Nanobody changes against a NarL/FixJ family response regulator

The target is a DNA-binding response regulator of the NarL/FixJ family from Nonomuraea; the sequence used here may be only one domain of it. Such proteins are the receiving half of bacterial two-component signalling systems.

Target sequence: MTAIRVLIADDQADVRGAIMMILNGTDDIEVVGEAGDGEQAVTMARELRPDVVLMDVRMPRLDGVSAAGRLTGVCAVLILTTFATDEDASRARRAGVAGFLLKDTEATALVEAVRAAARGSG

The site combines three surfaces. Helices supply A13, D14, R16, G17, M20, M21, I22, N24, G25 and A107; strands supply E30, V31, G33 and E34; loops supply T26, D27 and V32. A greasy patch centred on M20 and M21 therefore lies beside several acids: D14, D27, E30 and E34.

The binder is a nanobody, a single antibody domain that usually grips its target through three loops, CDR1 to CDR3.

Starting binder sequence: QVQLVESGGGLVQPGGSLRLSCVASGFTFSTSQYNWFRQAPGKEREFVAGVDIETGLIYYADSVKGRFTVSRDDAKNTVYLQMNSLKPEDTGVYYCKRVDRDTYRSLWGQGTQVTVSS

Predicted complex (target, then binder):
Amino acid sequence: MTAIRVLIADDQADVRGAIMMILNGTDDIEVVGEAGDGEQAVTMARELRPDVVLMDVRMPRLDGVSAAGRLTGVCAVLILTTFATDEDASRARRAGVAGFLLKDTEATALVEAVRAAARGSG
Amino acid sequence: QVQLVESGGGLVQPGGSLRLSCVASGFTFSTSQYNWFRQAPGKEREFVAGVDIETGLIYYADSVKGRFTVSRDDAKNTVYLQMNSLKPEDTGVYYCKRVDRDTYRSLWGQGTQVTVSS
């Protein structure tokens, strides 16, 4: 009934576009904004109040795990990245992110992860 | 006034082909992302294929890769879905959805019926 509102934070415009096609292919998920760096992601998440932020780890100005830490209590954060170290995963767990996924995750799994994160938002 | 109009649906035998069109009016074509969806009776609407006009990225659902091709005619503000090697499982109402990457507003067309049966 009410669409899940998603902000995509990634410094690569074509990656954001691909994720957007996948998510907007559903009846229940709506992309409401894009951010090109971690500082913009934090600012926009506070302004837009999405249900979920899909957050890349490696971004200029503020990395995605640090940004996720600043969004504790604001919205659910899913880390979605090409590459992650054990330290990145550890930091993400400490920041309380809703999930941690690689960008080569299948579209169906990405959609279900967004749905699961939205159910736990709050 | 803004509109998306799908056309090109019809009845076709298995193995046949159809070409769907989605004509957009009242939009900035270059900031658009156009996606094709389909819905069979009793099933959820599912993504088929899409194109981001600005970046040129084209994306296909696994179930249609190699059989369907997305193309565009920028001068006509039109996106096409060429459907080849059609199967009964491809039967459904096909919708075009346009999303503006500047405003994040979206609009659906009314749909065009595709029926694949002998």

Both chains are numbered sequentially from their first residue, not by an antibody scheme. In the starting model, binder Q33, N35, L57 and Y59 cover the target's helices, while CDR3 residues K97, V99, R101 and Y104 reach N24, M20 and E34. Framework R45 forms a salt bridge with target D27.

Everything here is computed, structures and binding effects alike: none of these binders has been made or tested in a laboratory. Each design below is compared with the incumbent, the best design so far, and replaces it only if it is predicted to bind better.

1. The first change is Q33T, in CDR1. Q33 hydrogen-bonds through its side chain to the backbone of target G17 and M21, and lies against M20 and M21. In this model, Q33T appears to leave the binder far worse at binding the target, so the incumbent stays. The new side chain has no reliably modelled placement, so its contacts can't be read. One inference is that threonine, being shorter, can't span what glutamine spans here.

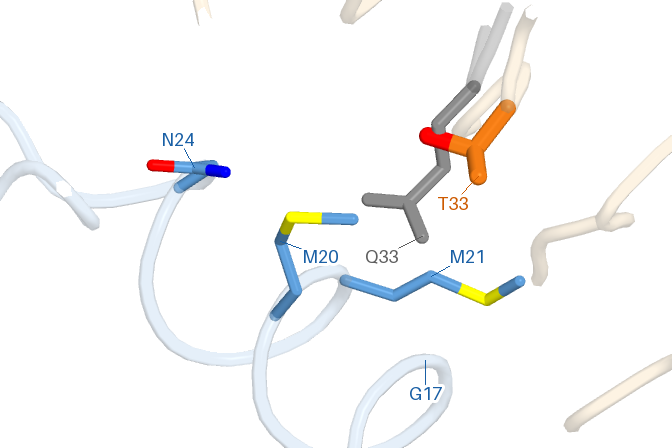
Close-up of Q33T, with the old side chain in gray, the new one in orange and target residues G17, M20, M21 and N24 in blue. Here and below, any dashes link polar atoms that lie close in one sampled model; the text follows the consensus of the predictions, so the two can differ.

2. The next design joins two changes, Q33T/S106R. Q33 has the contacts just described; S106, in CDR3, has no steady contact with the target. Curator note — with Q33T/S106R in place, the binder plausibly binds the target far worse, by prediction, and the incumbent stays. Again the model settles on no dependable arrangement. The result resembles that of Q33T alone, which suggests that a new positive charge at 106 does not make up for the loss of Q33.

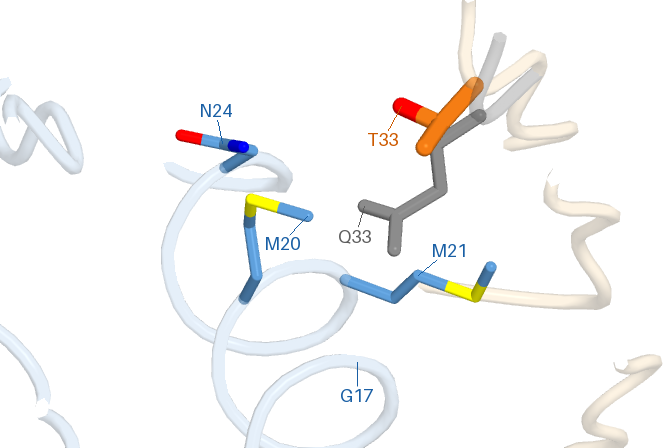
Close-up of Q33T with target residues G17, M20, M21 and N24.

3. This design carries V51L/D52P/Y59H/Y104Q. In CDR2, V51 only grazes target M21, D52 lightly meets G17 and M21, and Y59 rests against I22. In CDR3, Y104 lies against M20, V32, G33 and E34 and hydrogen-bonds to E34. Predicted status of V51L/D52P/Y59H/Y104Q: affinity strongly diminished versus the incumbent, which stays. The new contacts are too uncertain to describe. Losing the aromatic ring at 104 is a plausible contributor, but four changes together can't be separated.

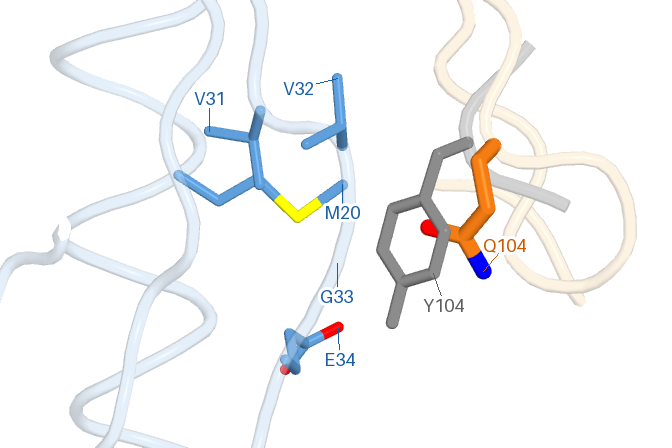
Close-up of Y104Q, laid onto the earlier design's pose, with target residues M20, V31, V32, G33 and E34.

4. Here the changes are G50I/Y104K. G50, in CDR2, just brushes target M21, and Y104 has the broad contacts with M20, V32, G33 and E34 already described. Introduced into the incumbent, G50I/Y104K produces a large predicted loss in binding to the target, and the incumbent stays. The model offers no trustworthy pose. Lysine could in principle attract E34, yet it has no ring to cover the neighbouring surface, which may matter more. The bulkier I50 could equally be at fault.

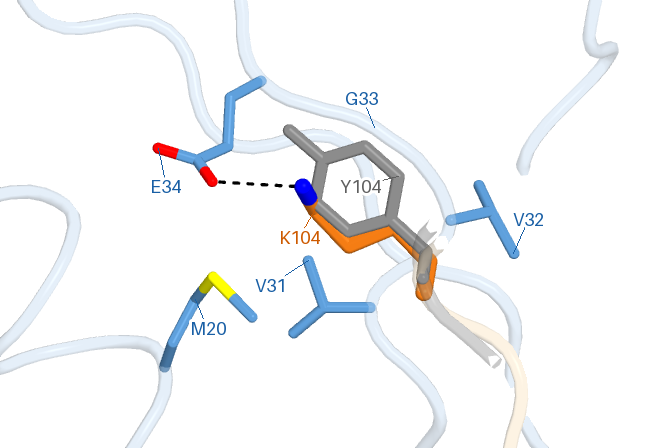
Close-up of Y104K with target residues M20, V31, V32, G33 and E34.

5. S106R now appears by itself. S106 makes no steady contact with the target. Per the model, S106R probably does not alter affinity for the target, and since it is no better, the incumbent stays. The contacts do change: R106 hydrogen-bonds to target N24, lies along E30 and forms a salt bridge with it. A likely reason for the flat result is that a charged side chain gives up its water to make such a bond, cancelling much of the gain.

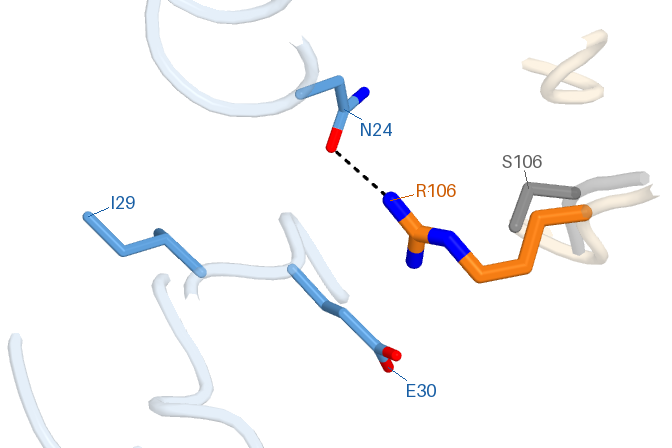
Close-up of S106R with target residues N24, I29 and E30.

6. Four changes come together in L57N/Y59L/K97V/Y104E. In CDR2, L57 sits on target G17, A18 and M21, and Y59 on I22. In CDR3, K97 hydrogen-bonds to the backbone of N24, and Y104 covers M20, V32, G33 and E34. In this model, L57N/Y59L/K97V/Y104E appears to leave the binder worse at binding the target, and the incumbent stays. N57 now meets D14, L59 spreads over A18, M21 and I22, and V97 touches nothing steadily. E104 keeps M20 and adds V31 but sits close to E34, where two negative charges probably repel. How much each change costs is unknown.

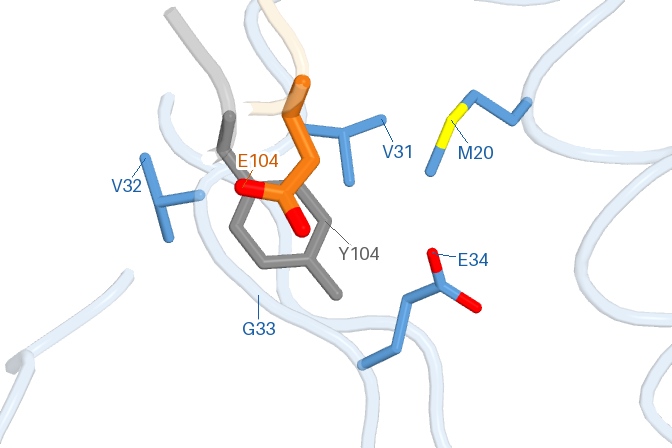
Close-up of Y104E with target residues M20, V31, V32, G33 and E34.

7. The next set is D52G/L57M/Y59F/Y104D. D52 lightly meets target G17 and M21, L57 covers G17, A18 and M21, Y59 rests on I22, and Y104 holds its patch around E34. Curator note — with D52G/L57M/Y59F/Y104D in place, the binder plausibly binds the target far worse, according to the prediction, and the incumbent stays. No new contacts can be read with confidence. An acid at 104 again places negative charge near target E34, a likely handicap, though the other three changes may contribute.

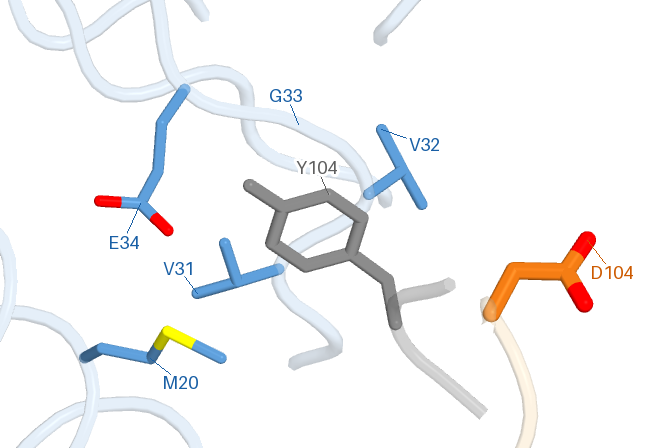
Close-up of Y104D, laid onto the earlier design's pose, with target residues M20, V31, V32, G33 and E34.

8. This design combines T31V/G50A/I53L/S106R. T31 in CDR1, I53 in CDR2 and S106 in CDR3 have no steady target contact, and G50 only grazes M21. Predicted status of T31V/G50A/I53L/S106R: affinity improved over the incumbent. All four changes are carried forward. R106 bonds to target N24 and pairs with E30 as before, and its side chain now also hydrogen-bonds to the backbone of V31. The other three positions contact the target no more than before, and F37 in the framework loses N24. Because S106R alone is neutral, the gain needs at least one of its companions; the contacts don't show which.

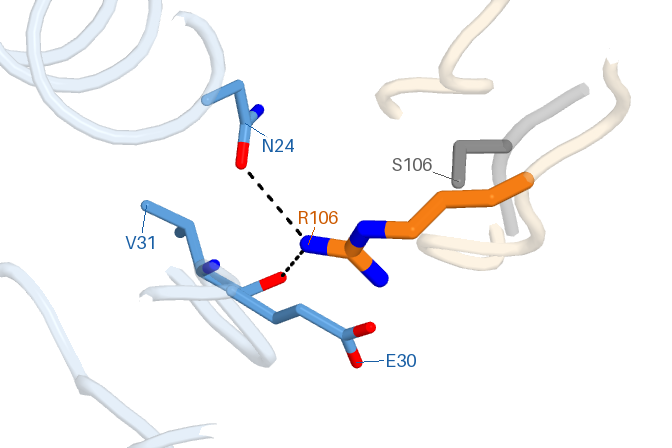
Close-up of S106R with target residues N24, E30 and V31.

9. Q33T/I58T is tried on this new incumbent. Q33 still bonds to the backbone of target G17 and M21 and lies on M20 and M21; I58, in CDR2, lightly touches M21. Introduced into the incumbent, Q33T/I58T produces a predicted gain in binding to the target, and both changes are carried forward. T33 now meets M20 and hydrogen-bonds to N24. Nearby, N35 gains a side-chain hydrogen bond to the backbone of M21 and a contact with N24, and A50 settles on M21, while L57 and V99 give up some contacts. The smaller threonine may make room for N35 to engage. The same Q33T looks poor in the starting background, so its value depends on its surroundings.

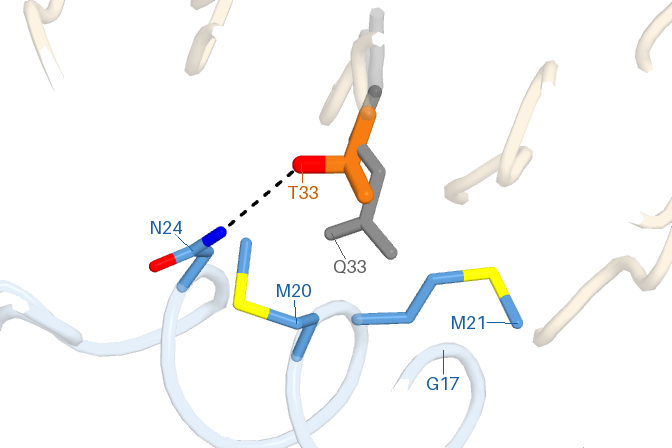
Close-up of Q33T with target residues G17, M20, M21 and N24.

10. The changes are N35R/L57W. N35 holds the backbone of target M21 and touches N24; L57 now lies against D14. Per the model, N35R/L57W probably lowers affinity for the target by a large margin, and the incumbent stays. The placement of both new side chains is unreliable. Both are much larger than what they replace, so crowding is a reasonable inference, but the pair can't be divided.

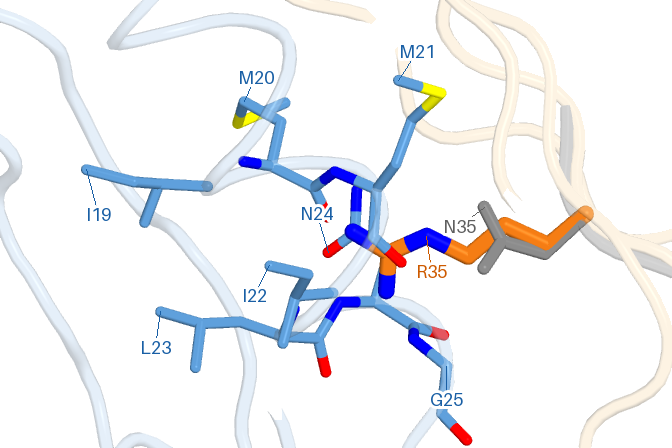
Close-up of N35R, laid onto the earlier design's pose, with target residues I19, M20, M21, I22, L23, N24 and G25.

11. Next comes T33H/A50Y. T33 touches target M20 and hydrogen-bonds to N24, and A50 sits on M21. In this model, T33H/A50Y appears to leave the binder far worse at binding the target, and the incumbent stays. No clear pose emerges. Two small side chains both become rings, and the likeliest explanation is lack of space, in one position or both.

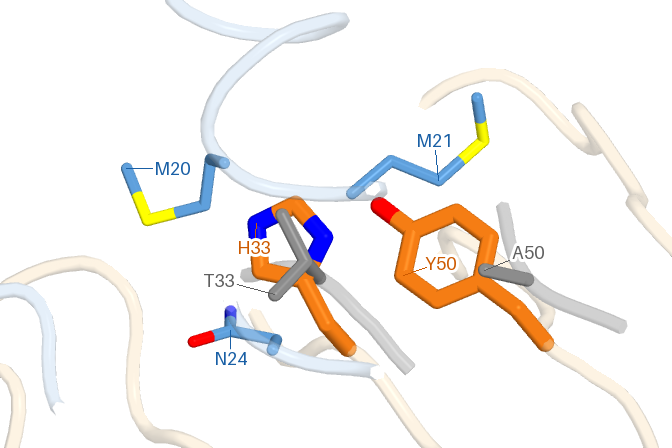
Close-up of T33H and A50Y with target residues M20, M21 and N24.

12. This design makes four changes, T33R/Y59F/V99N/R101D. T33 meets target M20 and N24, Y59 lies on M21 and I22, and V99 on N24. R101, in CDR3, touches M20 and forms a salt bridge with E34, despite having the like-charged R16 nearby. Curator note — with T33R/Y59F/V99N/R101D in place, the binder plausibly binds the target far worse, on this computed evidence, and the incumbent stays. The resulting contacts are unresolved. R101D turns an attraction to E34 into a probable repulsion, but its share of the loss is not isolated.

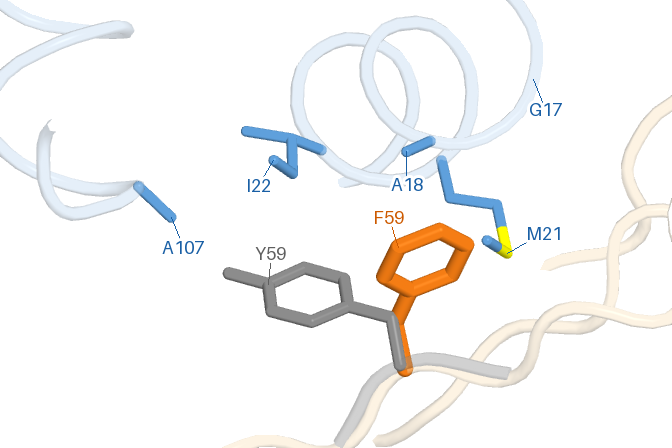
Close-up of Y59F, laid onto the earlier design's pose, with target residues G17, A18, M21, I22 and A107.

13. K97H stands alone. K97, in CDR3, uses its side chain to hydrogen-bond to the backbone of target N24. Predicted status of K97H: affinity greatly diminished versus the incumbent, which stays. The model can't place H97 with confidence. Histidine is shorter than lysine and may fail to reach the N24 backbone.

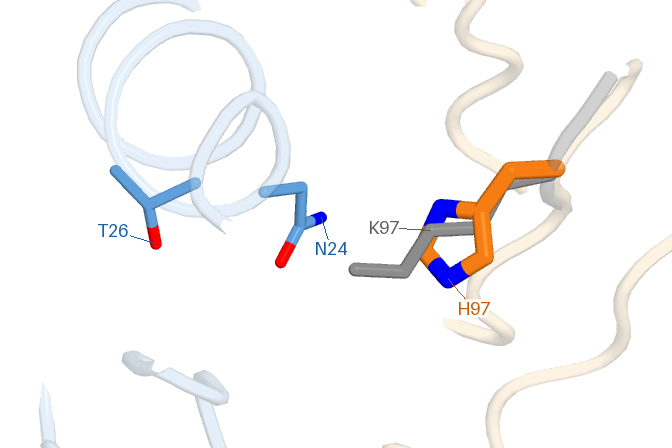
Close-up of K97H, laid onto the earlier design's pose, with target residues N24 and T26.

14. Y104N is also a single change. In the incumbent, Y104 covers target M20, V31, V32, G33 and E34 and hydrogen-bonds to E34. Introduced into the incumbent, Y104N produces a large predicted loss in binding to the target, and the incumbent stays. N104 touches only V32, with a side-chain hydrogen bond to its backbone, while T33 shifts its contact from M20 to M21. The small polar side chain probably covers too little surface to replace the ring.

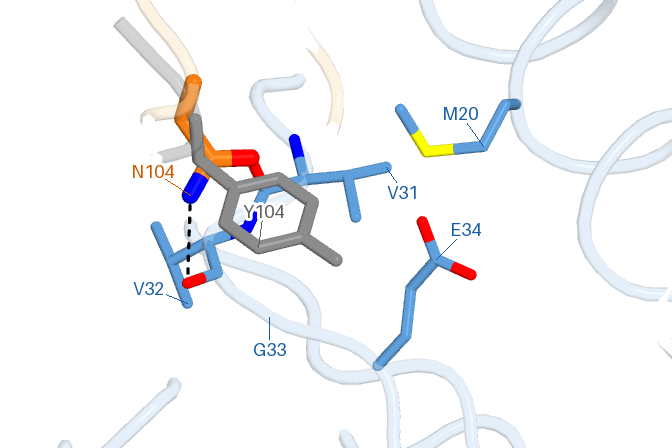
Close-up of Y104N with target residues M20, V31, V32, G33 and E34.

15. Y104I tests a greasy side chain at the same place, where Y104 has the contacts just listed. Per the model, Y104I probably lowers affinity for the target, again by a large margin, and the incumbent stays. I104 keeps V32 and G33 but loses M20, V31 and E34, and R101 also loses M20. Isoleucine is nonpolar, so it can't renew the hydrogen bond to E34, a likely part of the cost.

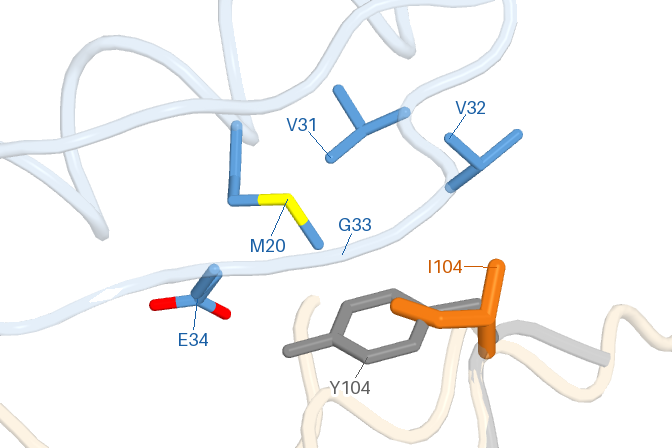
Close-up of Y104I with target residues M20, V31, V32, G33 and E34.

16. The change is E54L, in CDR2. E54 lies at the edge of the interface and only skims target A13. In this model, E54L appears to leave the binder better at binding the target, and the change is carried forward. L54 skims A13 just as lightly, so the contacts don't explain the gain. Removing a negative charge from a neighbourhood that includes target D14 may help, but that is a guess.

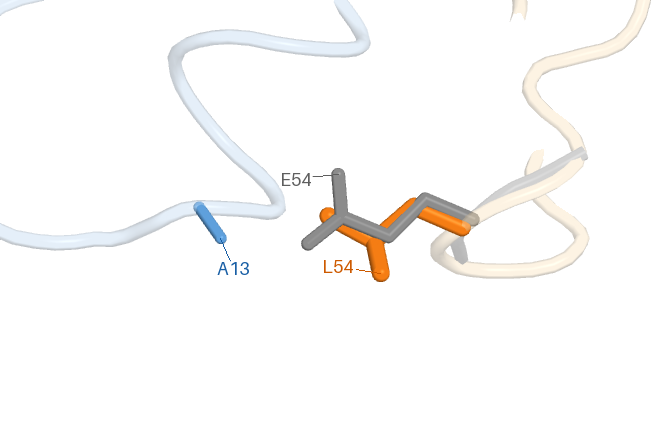
Close-up of E54L with target residue A13.

17. Four changes arrive as L57D/Y59H/R101T/Y104F. L57 touches target D14, and Y59 lies on M21 and I22. R101 bonds to the backbone of A13, touches M20 and pairs with E34. Y104 spans M20 to E34, bonding to both the side chain and the backbone of E34. Curator note — with L57D/Y59H/R101T/Y104F in place, the binder plausibly binds the target far worse, as modelled, and the incumbent stays. The new pose is too uncertain to interpret. R101T removes the positive charge that pairs with E34, a plausible cause among several.

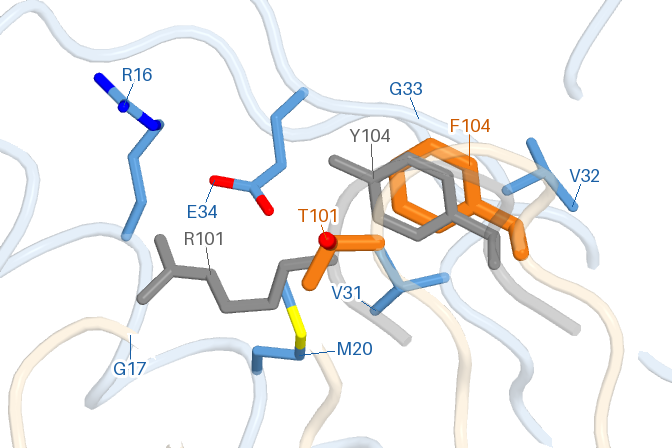
Close-up of Y104F and R101T with target residues R16, G17, M20, V31, V32, G33 and E34.

18. T33Q/T58I restores the starting residues at two positions. T33 meets target M20 and hydrogen-bonds to N24; T58 lightly touches M21. Predicted status of T33Q/T58I: affinity sharply diminished versus the incumbent, which stays. Q33 regains its bonds to the backbone of G17 and M21 and its contacts with M20 and M21, and L57, V99 and R106 each gain a contact. N35, however, loses both M21 and N24. The larger glutamine may displace N35, and the extra contacts elsewhere evidently don't compensate in the prediction.

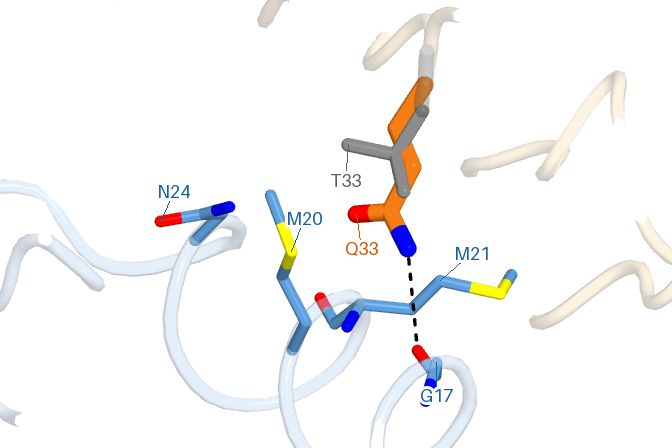
Close-up of T33Q with target residues G17, M20, M21 and N24.

The overall best is the design that added E54L. Relative to the start it carries T31V, Q33T, G50A, I53L, E54L, I58T and S106R, and it is predicted to bind far better than the starting nanobody.

Final binder sequence: QVQLVESGGGLVQPGGSLRLSCVASGFTFSVSTYNWFRQAPGKEREFVAAVDLLTGLTYYADSVKGRFTVSRDDAKNTVYLQMNSLKPEDTGVYYCKRVDRDTYRRLWGQGTQVTVSS

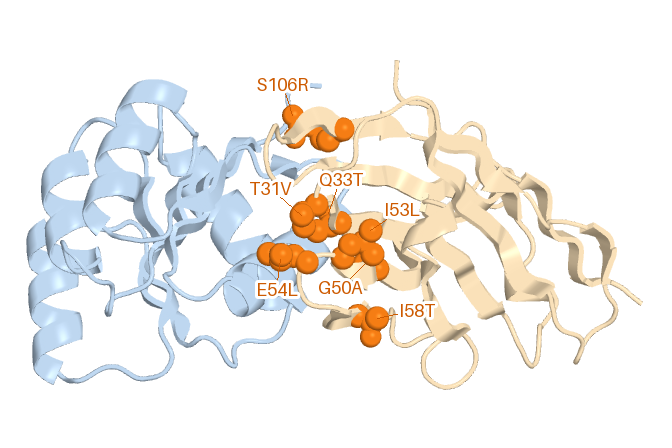
The whole final complex, with the target in pale blue, the binder in pale orange and the side chains that differ from the start shown as orange spheres.

What does this target want from a binder? The predictions favor a large aromatic side chain that can also hydrogen-bond at binder position 104, facing target M20, the V31 to G33 stretch and E34. Asparagine and isoleucine each fail there alone, one polar and one greasy, so neither property suffices by itself. Glutamine, lysine, glutamate, aspartate and phenylalanine also do poorly, but always in company, so the tyrosine hydroxyl's own worth remains untested.

Near the target's acids, the predictions favor positive charge. Keep R101 opposite E34; both replacements lose, though only within larger sets. R106 opposite E30 is useful in the best design but neutral when added alone to the start. Keep K97 as well, since its long side chain reaches the N24 backbone and histidine alone is costly.

Against the M20, M21 and N24 helix, the predictions favor compact side chains: threonine at 33, asparagine at 35 and alanine at 50. Threonine at 33 pays off only in the later background, accompanied by I58T, so test neighbouring positions together. At 57 and 59, leucine and tyrosine remain the safe choices, although every alternative came with other changes.

Avoid acids facing E34, bulk at 33, 35 and 50, and judging a design by how many contacts it gains. E54L improves the prediction with no visible new contact, while T33Q/T58I regains several and still falls far behind.